Shaping a minibinder for an Edwardsiella DUF3168 protein

A histidine sits in a loop of the target, a DUF3168 domain-containing protein from Edwardsiella. The site it belongs to also offers a phenylalanine and two glutamates on strands, and a stretch bearing isoleucine, leucine and arginine.

Target sequence: MIELAIKTSLERITGMAVYPLLLPPDVMTGITYQRISDPAIETGLVRTRLVEGRFQVTFYVVDMFTRLVTMDRDVWSVWQGIVHSSLEGYDVQFIERAGLQDGQEILNNGSIVYSRRRDYLITFSE

Starting binder sequence: SVDEVAELLDKAHDYLKDRYDKGELTSAEFRQLARFFLRKLARRAAGEDGDDPYPYDDPRFNRLFQPWAEDIERELERAFFDLLRRLRRRRQ

Predicted starting complex, target first:
Amino acid sequence: MIELAIKTSLERITGMAVYPLLLPPDVMTGITYQRISDPAIETGLVRTRLVEGRFQVTFYVVDMFTRLVTMDRDVWSVWQGIVHSSLEGYDVQFIERAGLQDGQEILNNGSIVYSRRRDYLITFSE
Amino acid sequence: SVDEVAELLDKAHDYLKDRYDKGELTSAEFRQLARFFLRKLARRAAGEDGDDPYPYDDPRFNRLFQPWAEDIERELERAFFDLLRRLRRRRQ
């Protein structure tokens, strides 16, 4: 499944631990990914088995906001070049960024967990 | 840059040609898929695909970027359809 390629790519680019859906309990730093949808790219192209999957990737860091910005930039610098190529051995035709949502949460010890959510539209075959 | 778009256009062409030559695409599917990828390339050339879609309800923003992106998409589409016609002629 393409999720393994996404996980592996994010780990390789950022050096961060990457988890499906949610961070584990008591883990405050890392990256999560989730498939939101995967409709066929167009009605006339259903036979091609190409979908445009929306994948939500969220970066989490403690206190070091610049690390969040750097990870986001580093992922996009690699992923924007994946056109009619492969993502960790999985055939991918195109990747587009579609969303940005930043957040923060102040922990009991006064540290701040920063988060950045990016939506990626990935064109691939199911 | 223009050079980057040209490289991506070559990749799109190679992908579409390979599938078409293998019989995996009908002519209608080839054309529709070509338009899909050309729109993506046009958006990237315009700088649109690295962020959220523009706030497309802002008339000032749409005036600045929409016509430029559409012009590029039409030029790329025309080039791909000219190529498709040449490929179809050779297959017949």
């Amino acid at each position: 499944m393409i999720e393994l390629a996404i996980k592996t790519s994010l780990e390789r680019i950022t050096g961060m631990a990457v988890y499906p859906l949610l961070l584990p309990p008591d883990v405050m730093t890392g990256i999560t990914y989730q498939r939101i949808s995967d409709p066929a790219i167009e009605t006339g192209l259903v036979r091609t088995r190409l979908v445009e999957g929306r994948f939500q990737v969220t970066f989490y860091v403690v206190d070091m906001f610049t690390r969040l910005v750097t990870m986001d930039r580093d992922v996009w610098s690699v992923w924007q070049g994946i056109v009619h190529s492969s993502l960790e051995g999985y055939d991918v035709q195109f990747i587009e960024r579609a969303g940005l949502q930043d957040g923060q949460e102040i922990l009991n010890n006064g540290s701040i967990v920063y988060s950045r959510r990016r939506d990626y539209l990935i064109t691939f075959s199911e | 840059s223009v050079d980057e778009v040209a490289e991506l256009l070559d990749k799109a062409h190679d992908y579409l040609k390979d599938r078409y030559d293998k019989g995996e695409l009908t002519s209608a599917e080839f054309r529709q898929l070509a338009r899909f990828f050309l729109r993506k390339l046009a958006r990237r050339a315009a700088g649109e695909d690295g962020d959220d879609p523009y706030p497309y309800d802002d008339p000032r923003f749409n005036r600045l970027f929409q016509p430029w992106a559409e012009d590029i998409e039409r030029e790329l589409e025309r080039a791909f359809f000219d190529l498709l016609r040449r490929l179809r002629r050779r297959r017949q």

Every statement about binding here rests on scoring the interfaces of predicted structures, so neither structures nor outcomes are measured. Each candidate modifies the current lead, initially the starting design. Substituted residues always belong to the binder, and the partners they touch to the target.

What happens with glutamine in place of Leu33 and leucine in place of Lys40? In helix 2, Leu33 rests against the target's Leu45 and Leu50, while Lys40 forms salt bridges with Glu52 and Glu96. Computed binding falls sharply, and no reliable complex emerges. Putting a polar group by the leucines and a hydrocarbon by the acids may spoil both matches.

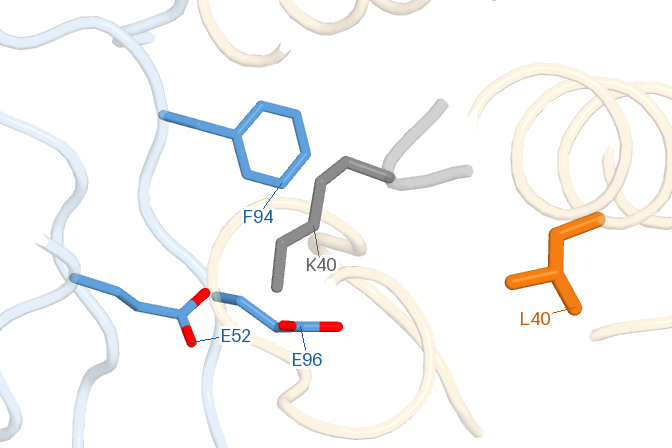
Leucine (new, orange) in place of Lys40 (old, gray), overlaid on the lead's pose with target Glu52, Phe94 and Glu96 (blue). Only one of the repeated predictions is pictured each time, with dashes for its possible hydrogen bonds; the text follows the consensus of the predictions, so the two can differ.

How about serine in place of Ala12, leucine in place of Glu29 and tyrosine in place of Asp51? Ala12 in helix 1 touches the target's His84, while Glu29 and Asp51 pair with its Arg47 and Arg97. This candidate is expected to be a weaker binder. Ser12 hydrogen-bonds to His84 and Leu29 meets Thr48, but losing both salt bridges probably outweighs those gains.

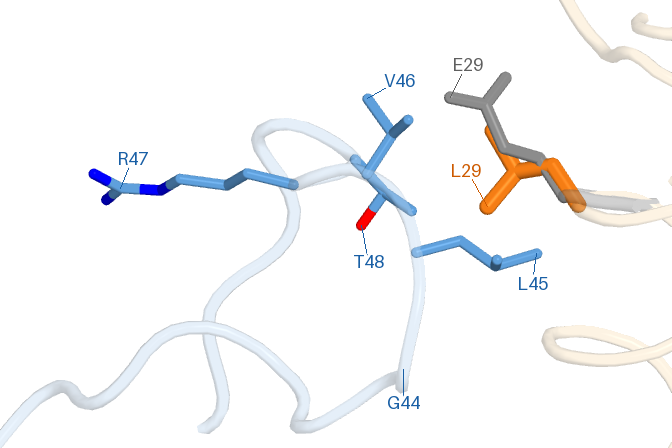
Leucine in place of Glu29, with target Leu45, Arg47 and Thr48.

What follows from lysine in place of Tyr15, arginine in place of Lys40, glutamate in place of Asp49 and alanine in place of Gly50? Tyr15 lies against the target's His84 and Gln93, Lys40 bridges its glutamates, and the other two graze Arg97. Predicted affinity drops steeply, with no dependable binding arrangement. Keeping position 40 positive is evidently not enough in this combination.

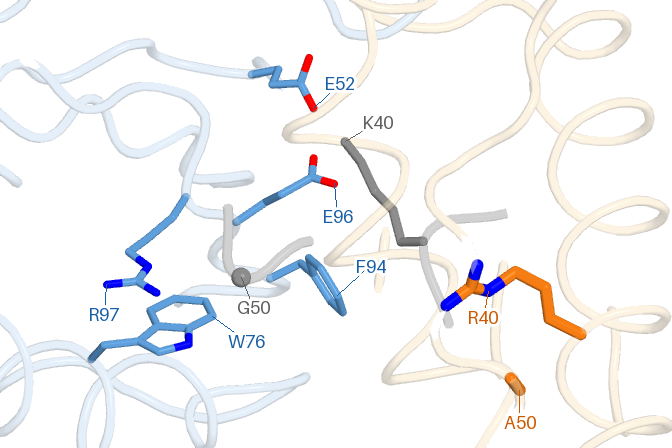
Arginine in place of Lys40 and alanine in place of Gly50, on the lead's pose with target Glu52, Glu96 and Arg97.

What about glutamate in place of Phe36, methionine in place of Phe37, lysine in place of Arg43 and glutamate in place of Asp49? Phe36 covers the target's Ile41, Phe37 meets His84 and Gln93, Arg43 pairs with Glu96, and Asp49 is peripheral. The set is expected to reduce affinity greatly. The binder cannot be placed with confidence, perhaps because two aromatic contacts are removed at once.

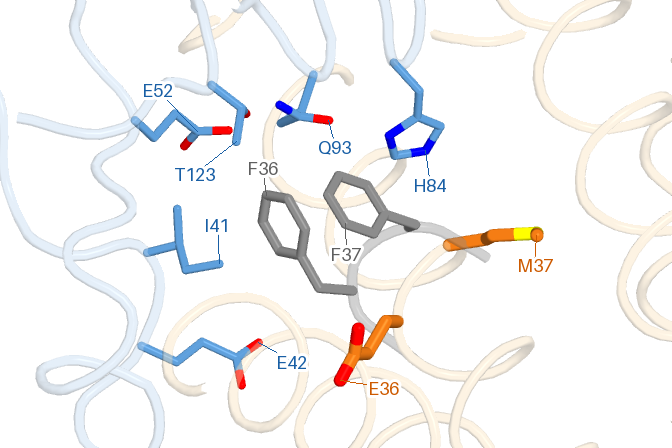
Glutamate in place of Phe36 and methionine in place of Phe37, on the lead's pose with target Ile41, His84 and Gln93.

How does the binder fare with serine in place of Tyr15, asparagine in place of Glu29 and tyrosine in place of Arg43? The originals supply a ring against the target's His84 and salt bridges to Arg47 and Glu96. Computed binding goes far down, leaving the pose uncertain. The missing ring and charges could all contribute.

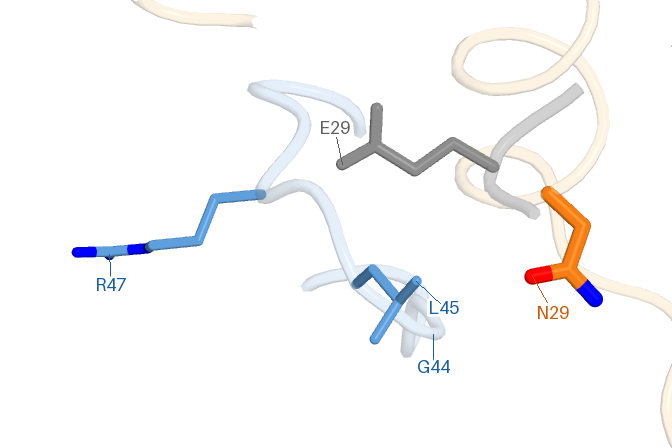
Asparagine in place of Glu29, with target Gly44, Leu45 and Arg47.

What comes of alanine in place of Leu8, glutamine in place of Lys11 and glutamine in place of Arg44? Leu8 and Lys11 touch the target's Val83 and His84, respectively, and Arg44 hydrogen-bonds to the backbone of Gln80 and Ile95. A much weaker binder is expected, with no trustworthy pose. Glutamine may lack arginine's reach, though that change is not isolated.

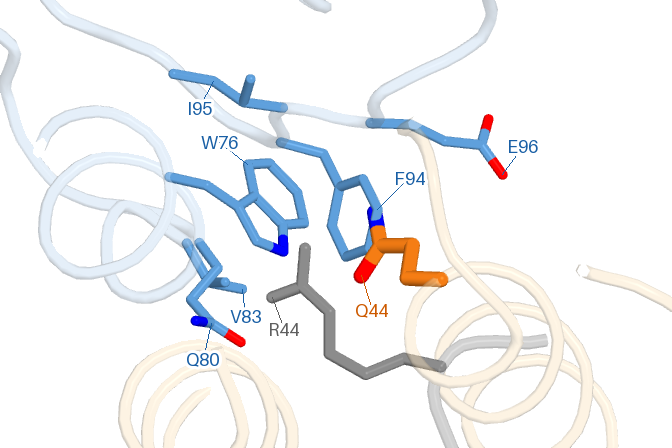
Glutamine in place of Arg44, on the lead's pose with target Gln80, Phe94 and Ile95.

And phenylalanine in place of Leu8, tyrosine in place of Arg44 and serine in place of Gly50? Leu8 contacts the target's Val83, Arg44 lies along Gln80 and Phe94, and Gly50 brushes Arg97. Computed binding plunges, and the complex is poorly defined. One plausible reason is that tyrosine cannot reproduce arginine's array of hydrogen-bond donors.

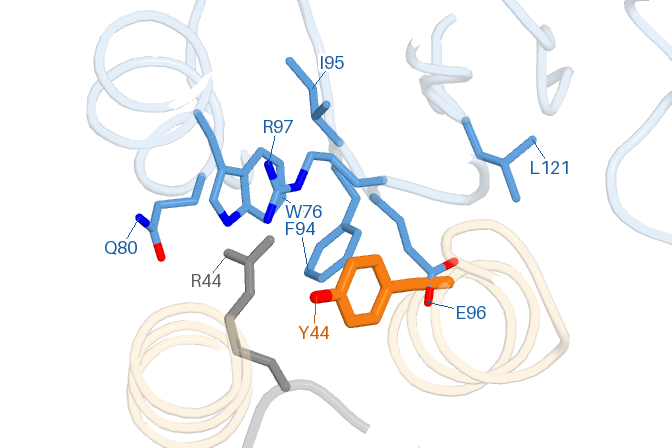
Tyrosine in place of Arg44, on the lead's pose with target Trp76, Gln80 and Phe94.

What do glutamate in place of Ala28 and isoleucine in place of Leu41 do? Both sit in helix 2, where Ala28 has no lasting partner and Leu41 skims the target's Phe94. Computed binding goes up, making this the current lead. Neither position gains a contact, so the cause is unclear, although the binder's Phe36 now reaches the target's Thr123.

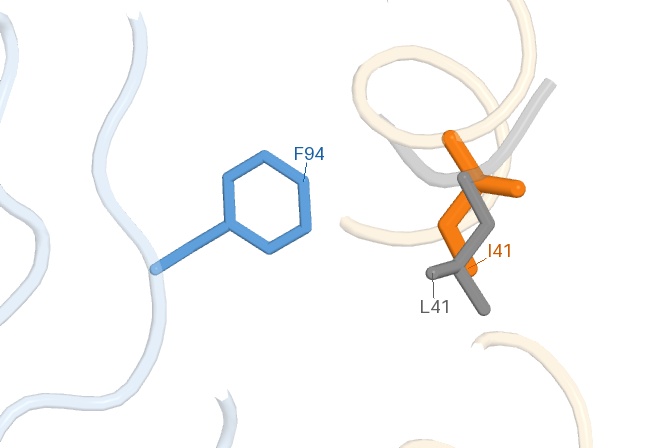
Isoleucine in place of Leu41, with target Phe94.

What results from arginine in place of Leu33, leucine in place of Phe36, asparagine in place of Asp49 and arginine in place of Gly50? Leu33 covers the target's Leu45 and Leu50, Phe36 meets Ile41 and Thr123, Asp49 touches Ala98, and Gly50 shares a backbone hydrogen bond with Arg97. The candidate is expected to bind far more weakly. Arg50 gains salt bridges to Glu52 and Glu96, but Arg33 loses Leu45, Leu36 loses Thr123, and the binder's Glu24 and Glu29 release Arg47. The new charge pairs apparently cannot make up for that.

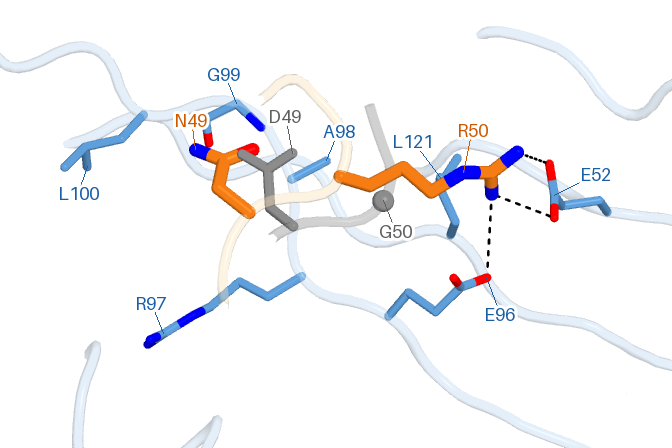
Arginine in place of Gly50 and asparagine in place of Asp49, with target Glu52, Glu96, Arg97 and Ala98.

How about threonine in place of Ala12, glutamate in place of Gly47 and glutamate in place of Ala79? Ala12 now only grazes the target's His84, and the others make no consistent contact. Together the substitutions are expected to enhance affinity, and all are carried forward. Thr12 both hydrogen-bonds to His84 and rests against it. Its hydroxyl and methyl groups may suit the ring, though the glutamates could also matter.

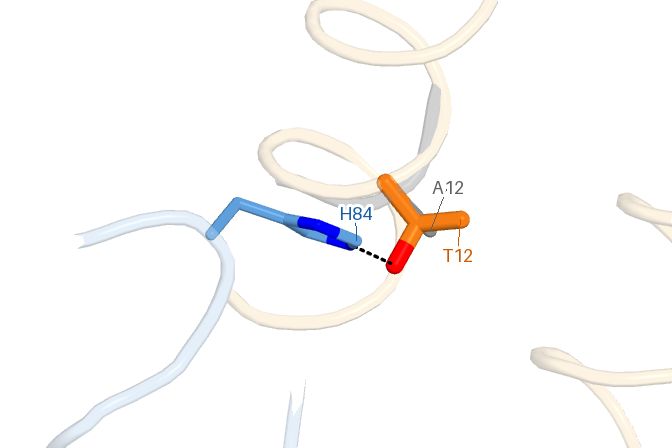
Threonine in place of Ala12, with target His84.

What happens with alanine in place of Arg19 and glycine in place of Glu24? Arg19 in helix 1 lightly touches the target's Thr48 and Leu50, and Glu24 in the following loop skims Arg47. Computed binding goes down sharply. The binder shifts, and its Gln32 and Phe36 lose contact with the target's Leu45 and Glu52, respectively. These edge residues may help position helix 2.

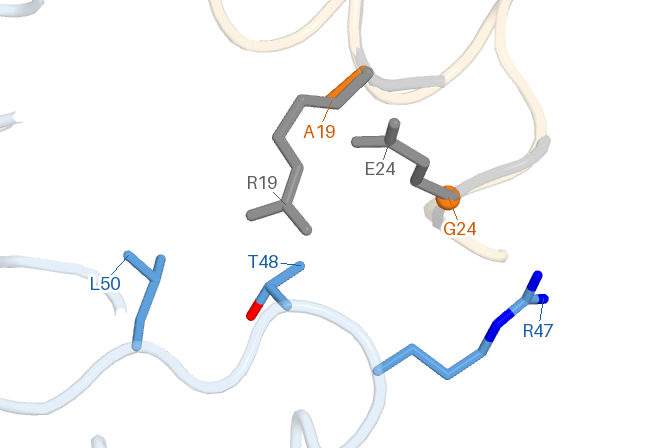
Glycine in place of Glu24 and alanine in place of Arg19, with target Arg47, Thr48 and Leu50.

What of threonine in place of Glu4, alanine in place of Leu8, glutamate in place of Gln32 and glycine in place of Asp52? Leu8 touches the target's Val83 and Gln32 its Leu45, while the two loop residues lack steady partners. This is expected to be a stronger binder and becomes the current lead. The binder's Val2 now contacts Val83 and makes a backbone hydrogen bond with Gly81, possibly using room left by the smaller Ala8. Glu32 keeps Leu45 but sits near the like-charged Glu42, so not every change necessarily helps.

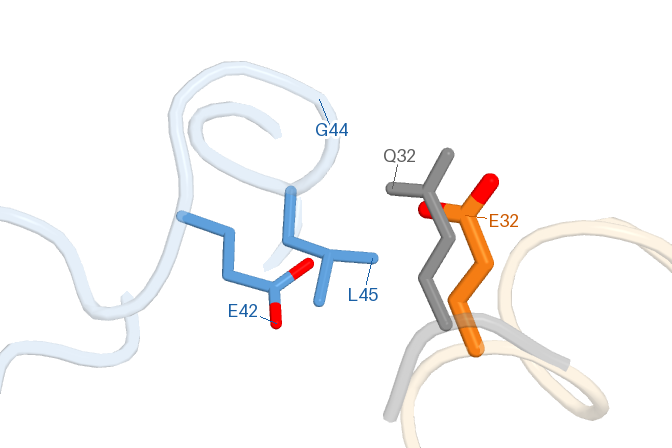
Glutamate in place of Gln32, with target Glu42, Gly44 and Leu45.

What follows from lysine in place of Arg39 and glutamine in place of Arg44? Arg39 has no regular partner, whereas Arg44 lies against the target's Trp76, Gln80 and Phe94 and bonds to its backbone. The pair is expected to reduce affinity. Gln44 still touches both rings but loses the hydrogen bonds to Gln80 and Ile95, and the binder's Val2 lets go. This suggests that packing is only part of the arginine's role.

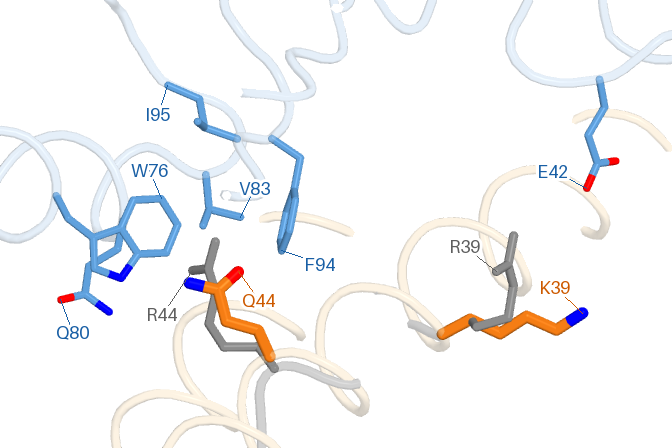
Glutamine in place of Arg44 and lysine in place of Arg39, with target Glu42, Trp76, Gln80 and Phe94.

How does glutamine in place of Arg44 fare alongside isoleucine in place of Leu25 and asparagine in place of Ala69? Arg44 holds the target's backbone, Leu25 brushes its Arg47 and Thr48, and Ala69 in helix 4 has no stable contact. Computed binding falls a long way. Gln44 scarcely reaches its neighbors, and the binder's Val2 again detaches. The other two positions keep their contact patterns, making the lost arginine the likeliest cause.

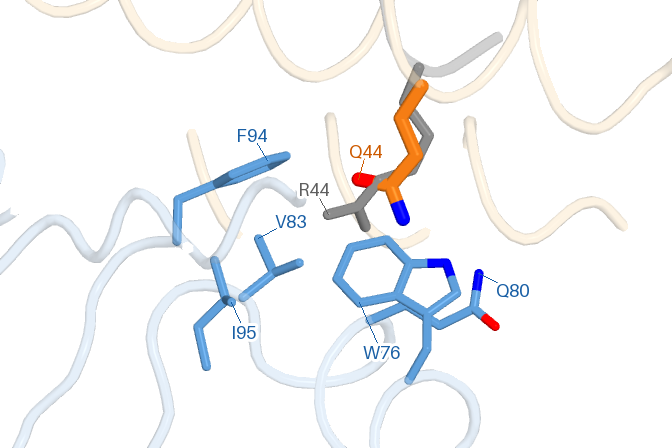
Glutamine in place of Arg44, with target Trp76, Gln80, Phe94 and Ile95.

What about leucine in place of Ala8, serine in place of Lys11, tryptophan in place of Lys40 and phenylalanine in place of Arg44? Ala8 grazes the target's Val83, Lys11 meets His84, Lys40 pairs with both glutamates, and Arg44 bonds to Gln80 and Ile95. A far weaker binder is predicted, without a credible pose. Although the target has rings nearby, added aromatic bulk seems a poor exchange for charge and hydrogen bonds.

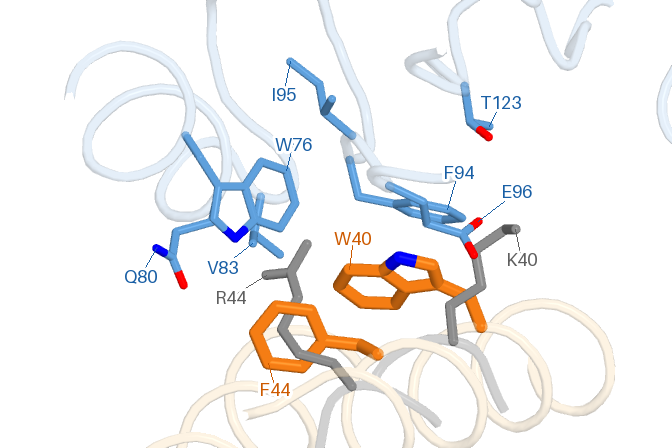
Tryptophan in place of Lys40 and phenylalanine in place of Arg44, on the lead's pose with target Trp76, Phe94 and Glu96.

What comes of phenylalanine in place of Ser1, lysine in place of Leu25 and proline in place of Arg44? Ser1 touches the target's Gly81, Leu25 skims Arg47 and Thr48, and Arg44 spans Trp76, Gln80 and Phe94. These substitutions are expected to reduce affinity severely, and no clear docking arrangement appears. Proline cannot donate arginine's hydrogen bonds and may also distort helix 2.

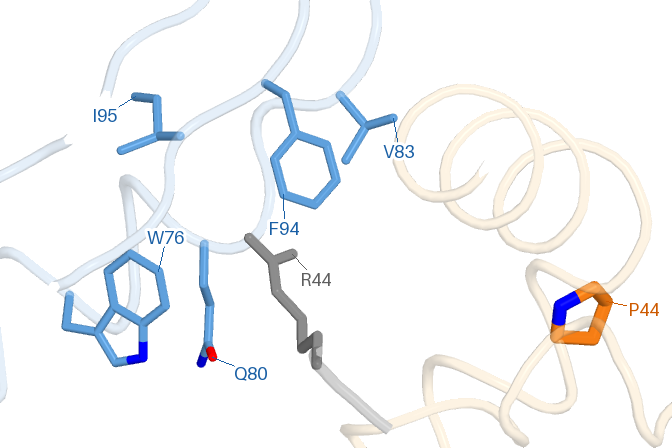
Proline in place of Arg44, on the lead's pose with target Trp76, Gln80 and Phe94.

What do alanine in place of Arg19, valine in place of Glu32 and tyrosine in place of Phe37 bring? Arg19 now hydrogen-bonds to the backbone of the target's Thr48, Glu32 touches Leu45, and Phe37 nestles among Leu50, His84, Gln93, Phe94 and Thr123. Computed binding drops heavily. Val32 meets Thr43 and Leu45, but Ala19 loses its partner and Tyr37 retains only His84 and Gln93. The extra hydroxyl may fit poorly, though the lost Arg19 bond could matter as much.

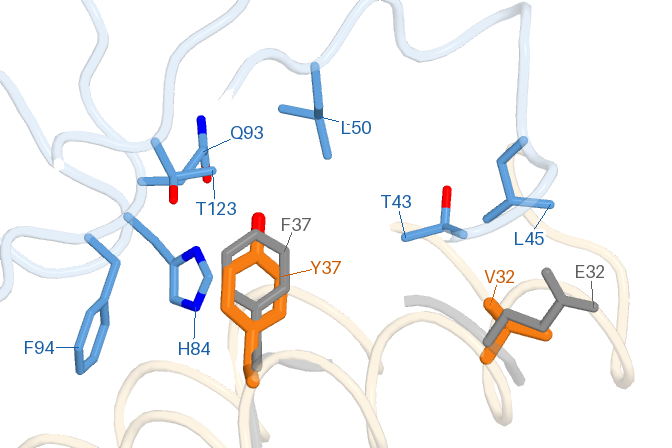
Tyrosine in place of Phe37 and valine in place of Glu32, with target Leu45, Leu50, His84 and Gln93.

The best design overall carries Thr4, Ala8, Thr12, Glu28, Glu32, Ile41, Glu47, Gly52 and Glu79. Its interface is confidently predicted, and it is expected to be a much stronger binder than the starting design.

Final sequence: SVDTVAEALDKTHDYLKDRYDKGELTSEEFRELARFFLRKIARRAAEEDGDGPYPYDDPRFNRLFQPWAEDIERELEREFFDLLRRLRRRRQ

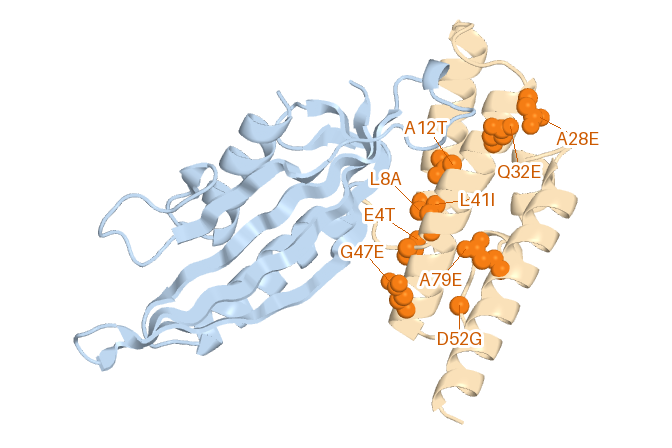
The final complex, with the target pale blue, the binder pale orange and side chains that differ from the start as orange spheres.

Because substitutions always come in groups, lessons about single positions remain inferences. The predictions favor a helix 2 with hydrophobic Leu33, Phe36 and Phe37 against the target's Ile41, Leu45, Leu50 and Phe94. They favor Lys40 pairing with the target's Glu52 and Glu96, and Arg44 reaching the backbone of its Gln80 and Ile95. Around that core, they favor Thr12 and Tyr15 at the target's His84, Arg19 by its Thr48, acidic Glu29 at its Arg47, and a small residue at position 8 with Val2 against its Val83. They disfavor combinations that put polar or charged groups on the hydrophobic positions, replace Lys40 or Arg44, or trim Arg19, even when new contacts form elsewhere.